Client: One arginine on the target's strands hydrogen-bonds to both helices of my 65-residue minibinder. The target is a putative auto-transporter adhesin head GIN domain-containing protein.

Target sequence: MRNWTMAALPLALAMTVTACSGADRKDGERTGKGAAAQPADAGPTTTQTYALTGFTEVKVAGPDDVTIRRGDAFSISAKGPQAVLDRLEIEVDGPTLSIGRKREGFSFSSREDNDVEITITMPRLTGARLTGSGSIDADSMDGDAVEAVVTGSGDLKVAKLTAKRADISVSGSGDIEIGGGTVDAGEYGVTGSGDIDADGLVARTLEVSVTGSGNVEAQASGTADVSILGSGDVTLGGGAKCSSREVGSGTVTCK

Starting binder: QFSPNSQKVRALRRGQRELLDLYLELKKIRDAYGGDVAALAEAMMREVMRMLQAKKAEIVRLDAQ

Consultant: That is the target's R129, which meets binder residues S6 and D63. All structures and binding outcomes here are computational estimates, and none has been measured.

Client: How does L24F, in the first helix, fare?

Consultant: It is far inferior to the start by the score. Like leucine, the ring lies against target R245 and V247, but binder L20 and D21 lose their packing with R245. The extra bulk may disturb its neighbours.

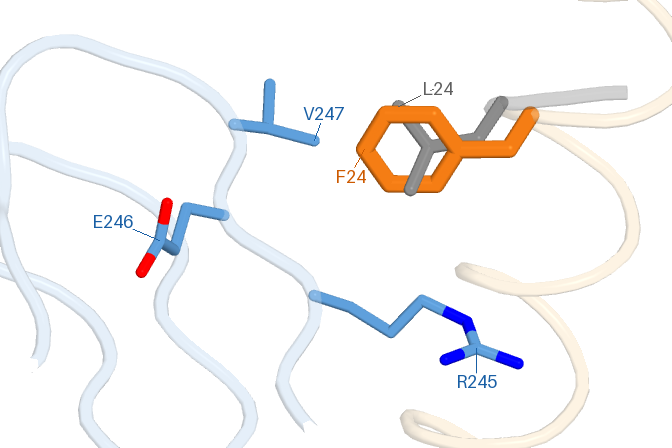
L24F, with the old side chain gray, the new one orange, and target R245, E246 and V247 blue. These views use one predicted model apiece and draw its polar contacts as dashes; a bond that most other predictions lack is treated as absent in the text.

Client: What about D63N, in the second helix?

Consultant: It is predicted to strengthen binding and is carried forward. Both residues touch target V149, hydrogen-bond to S169 and S171, and make backbone hydrogen bonds with R129 and T151. The substitution removes a negative charge, but the unchanged contacts don't explain the gain.

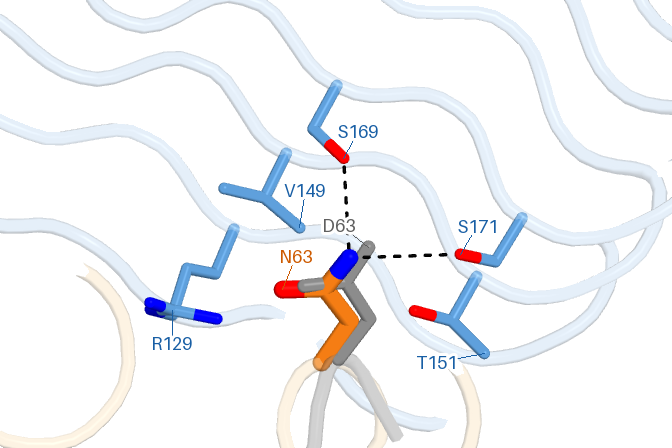
D63N beside target R129, V149, T151, S169 and S171.

Client: And F2Y, in the opening loop?

Consultant: By the score, this candidate is inferior to the best design so far. Phenylalanine rests across target A145, E147, R165, A166 and D167, whereas tyrosine loses R165 and A166. Its hydroxyl may keep the ring from settling the same way.

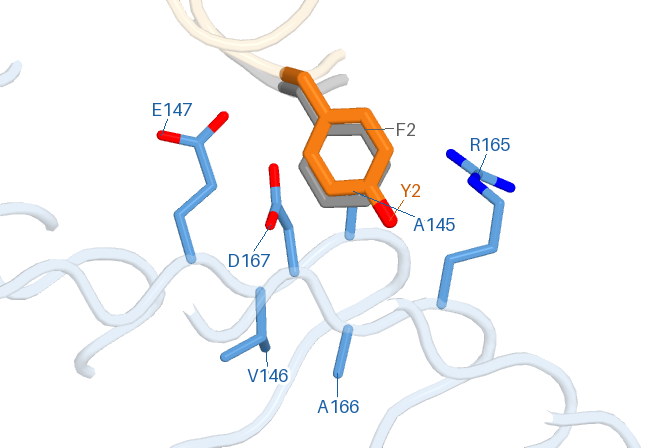
F2Y with target A145, E147, R165, A166 and D167.

Client: What does Q16T do in the first helix?

Consultant: Predicted binding is about the same, so glutamine stays. It only grazes target T211, and threonine makes no lasting contact, suggesting little is at stake here.

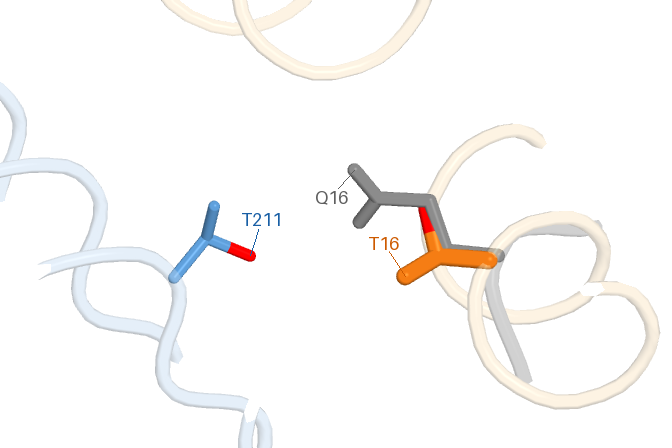
Q16T near target T211.

Client: Suppose S6N, K56Y and A64Q come together.

Consultant: They are predicted to weaken binding. In the first helix, N6 trades serine's hydrogen bonds with target R129 and E147 for one with D167, while touching E147. In the second, Y56 keeps lysine's contacts with target T191 and T211 and adds a hydrogen bond to the A12 backbone. Q64 loses alanine's faint contact with target T131 and T151. The whole binder also shifts, and no single substitution can be blamed.

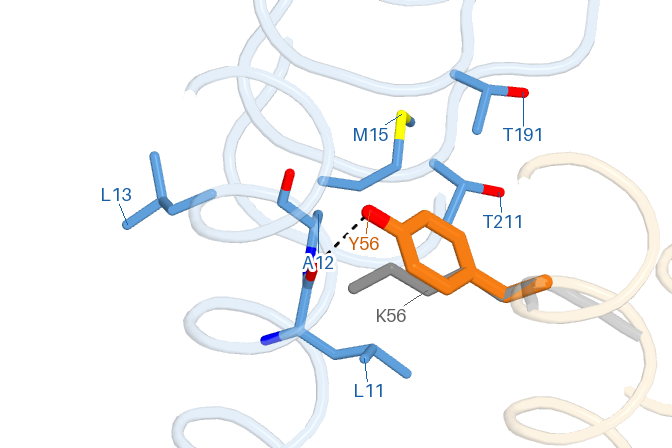
K56Y, with the old binder laid onto the new pose, near target A12, T191 and T211.

Client: How about L20S, in the first helix?

Consultant: Binding is predicted to weaken greatly. Leucine spans target L229, R245 and V247, while small, polar serine reaches only R245. Losing nonpolar bulk over this patch probably costs more than binder R17 gains from a new hydrogen bond to target S209.

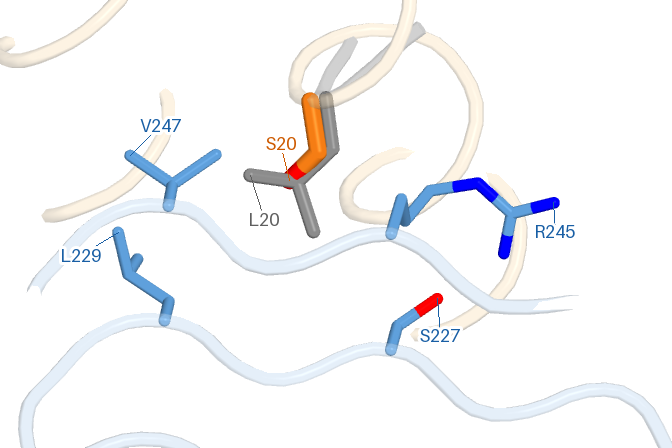
L20S facing target S227, L229, R245 and V247.

Client: And A64S, at the end of the second helix?

Consultant: It is roughly level by the score and is not kept. Either small side chain just brushes target T131 and T151, and the hydroxyl finds no steady partner.

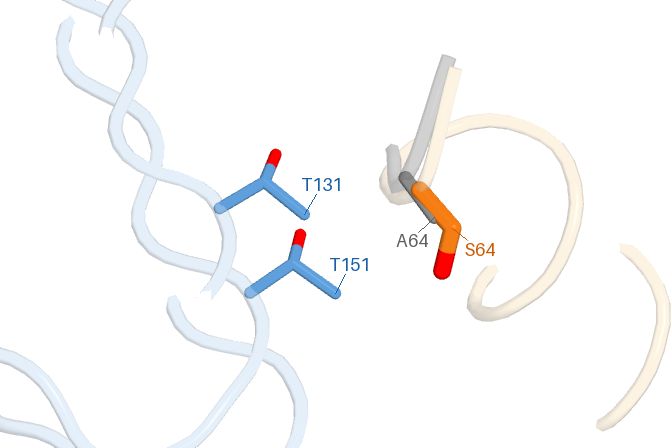
A64S near target T131 and T151.

Client: What happens with S6H, Y23F and L24W, all in the first helix?

Consultant: That candidate is far inferior by the score. Beforehand, S6 hydrogen-bonds to target R129 and E147, Y23 touches V247, and L24 touches R245 and V247. Afterwards the binder cannot be placed reliably, so its contacts are unknown. Crowding by histidine or tryptophan is plausible, but the effects can't be separated.

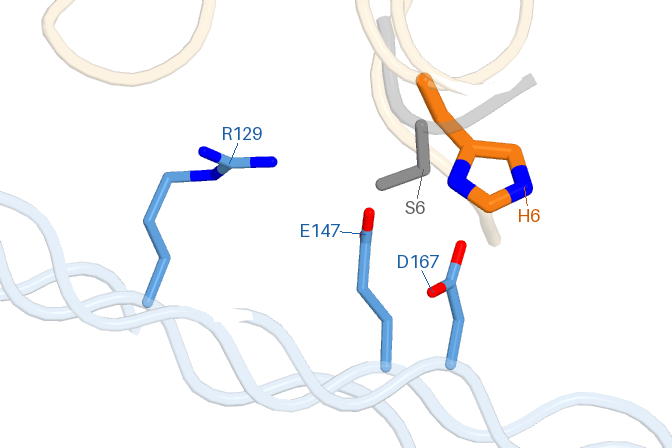
S6H with target R129, E147 and D167.

Client: What about Q16N?

Consultant: Predicted binding hardly moves, and Q16 remains. Like threonine, the shorter amide gives up the glancing contact with target T211. Elsewhere, binder F2 picks up target V146 without evident benefit.

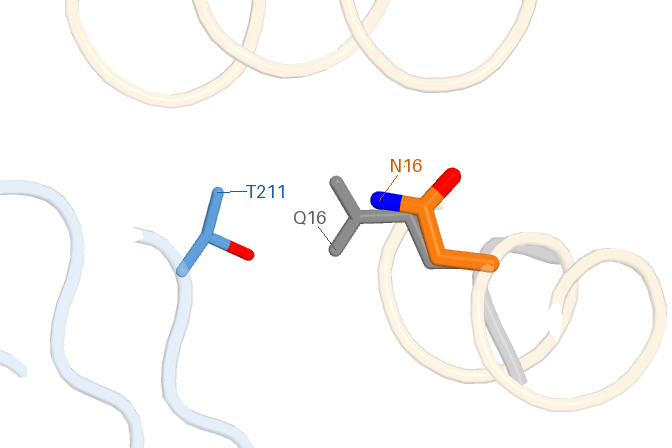
Q16N beside target T211.

Client: And S6T?

Consultant: It is superior by the score and joins D63N in the best design so far. Threonine keeps serine's hydrogen bonds to target R129 and E147 and also nestles against E147 and D167. Binder R10 gains a salt bridge with D167, though F2 loses contact with E147. The added methyl group seems to fill space while leaving the hydroxyl in place.

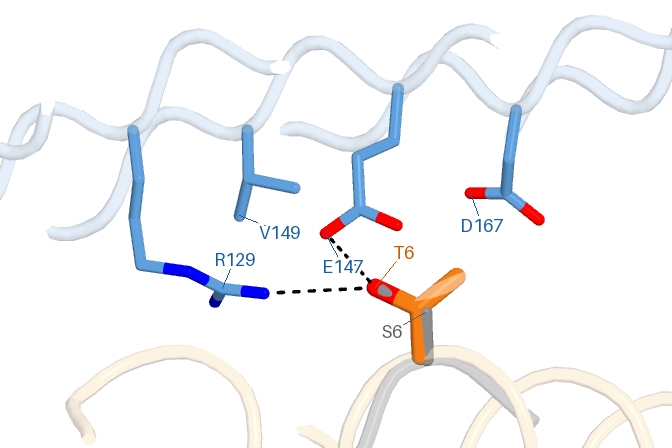
S6T among target R129, E147, V149 and D167.

Client: How do T6V, L20I and Y33G fare together?

Consultant: They leave predicted binding about unchanged and are not adopted. Valine, shaped like threonine, still sits against target E147 and D167 but loses the hydrogen bonds. I20 keeps target R245 while losing L229 and V247, and binder loop position 33 has no steady contact either way. Shape may matter as much as hydrogen bonding at position 6, though the substitutions could offset one another.

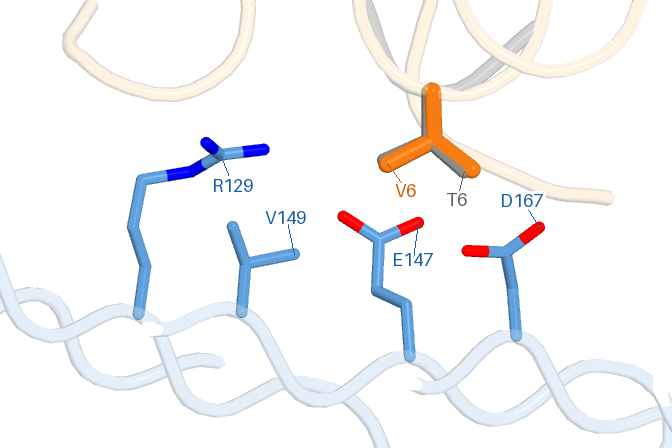
T6V beside target R129, E147, V149 and D167.

Client: What of F2L, Y23G and N63D?

Consultant: This combination is predicted to weaken binding. Of the ring's target partners, A145, V146, R165, A166 and D167, L2 keeps only A145. G23 has no side chain to reach target V247. D63 retains asparagine's contacts, and binder A64 gains a backbone hydrogen bond with target T151. Lost aromatic contact is a plausible cause, but the restored charge may contribute.

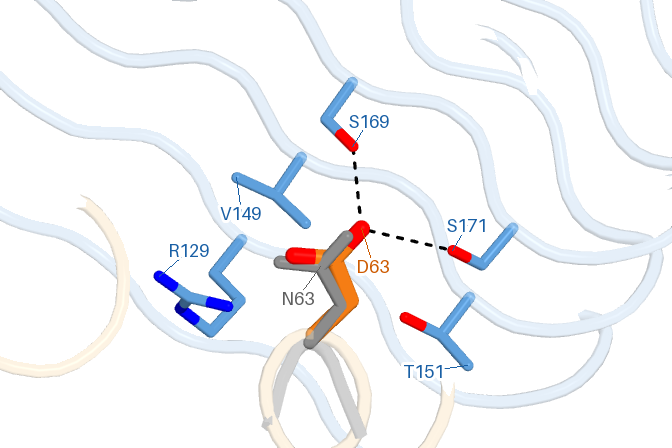
N63D with target R129, V149, T151, S169 and S171.

Client: And L20I with Q53L and K56A, the latter pair in the second helix?

Consultant: The candidate is superior by the score, and all three are carried forward. I20 again keeps only target R245. L53, like glutamine, skims target L229, while A56 only grazes T191 and T211, where lysine rests more closely. These thinner contacts don't explain the gain. Leucine and alanine suit helices and might steady this one, but no substitution earns individual credit.

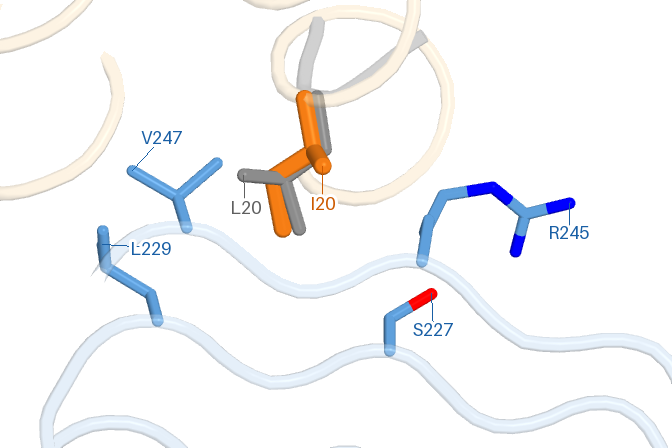
L20I facing target S227, L229, R245 and V247.

Client: What does Q1E do at the binder's tip?

Consultant: It is about even by the score, so Q1 stays. Both residues make only marginal contact with target A145 and R165, and the new negative charge forms no steady salt bridge with that arginine.

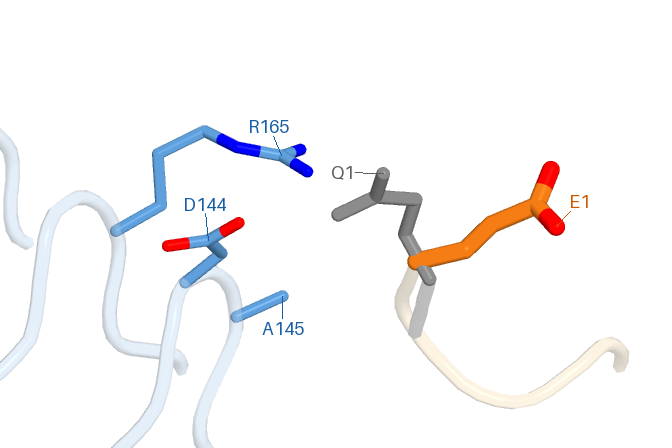
Q1E near target D144, A145 and R165.

Client: How about N63D by itself?

Consultant: Predicted binding is essentially unchanged, and N63 is retained. Aspartate keeps the same hydrogen bonds and adds packing against target S171. Binder A64 gains a backbone hydrogen bond with target T151, while binder R13 loses packing with E187. Asparagine's earlier advantage therefore seems to depend on the surrounding design.

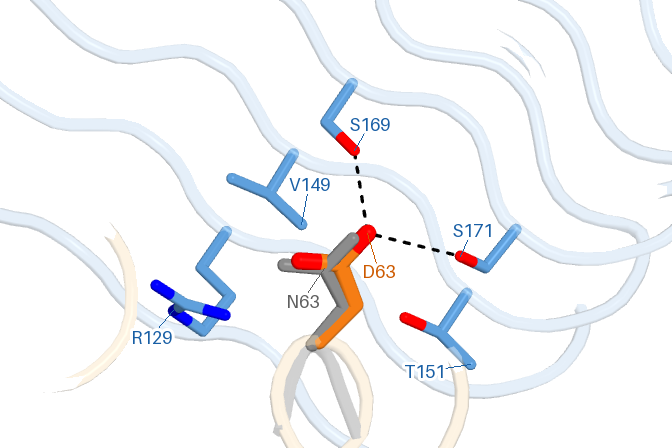
N63D among target R129, V149, T151, S169 and S171.

Client: And M49I, in the second helix?

Consultant: It roughly ties by the score, so methionine stays. M49 lies against target L229, whereas isoleucine meets target W4. One nonpolar contact may compensate for the other.

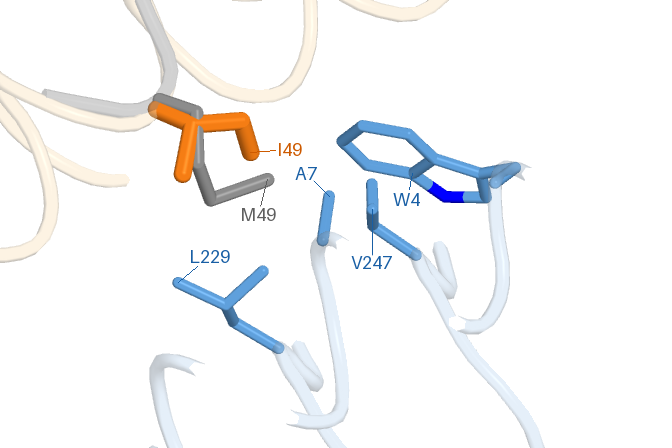
M49I with target W4, A7, L229 and V247.

Client: Which design ranks highest overall?

Consultant: The one carrying S6T, L20I, Q53L, K56A and D63N. It is far superior to the start by the score, and its interface is predicted with confidence.

Final binder: QFSPNTQKVRALRRGQRELIDLYLELKKIRDAYGGDVAALAEAMMREVMRMLLAKAAEIVRLNAQ

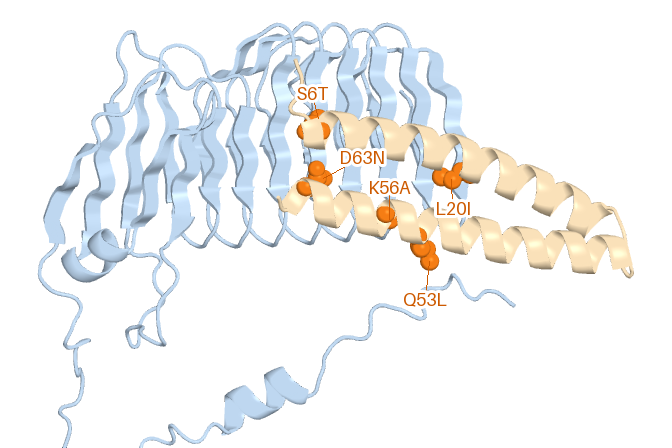
The final complex, with the target pale blue, the binder pale orange, and side chains that differ from the start as orange spheres.

Client: So what does this target want from a binder?

Consultant: The predictions favor two helices lying across its strands. At one end, they prefer phenylalanine at binder position 2 and a compact, branched residue at 6, where threonine both packs and hydrogen-bonds. Binder R10 and R13 form salt bridges with target D167 and E187, and R17 with E207 and D225, although no candidate varies those arginines. At binder position 63, asparagine or aspartate supplies hydrogen bonds to the target's serines.

Around target L229, R245 and V247, the predictions favor medium-sized nonpolar side chains: leucine or isoleucine at binder position 20 and leucine at 24, alongside Y23, M49 and L52. Binder positions 1, 16, 49 and 64 tolerate the single substitutions tried. The changes to avoid, as modelled, are tyrosine at 2, serine at 20 and an aromatic ring at 24. Asparagine and histidine at 6 also merit caution, though they appear only in combinations.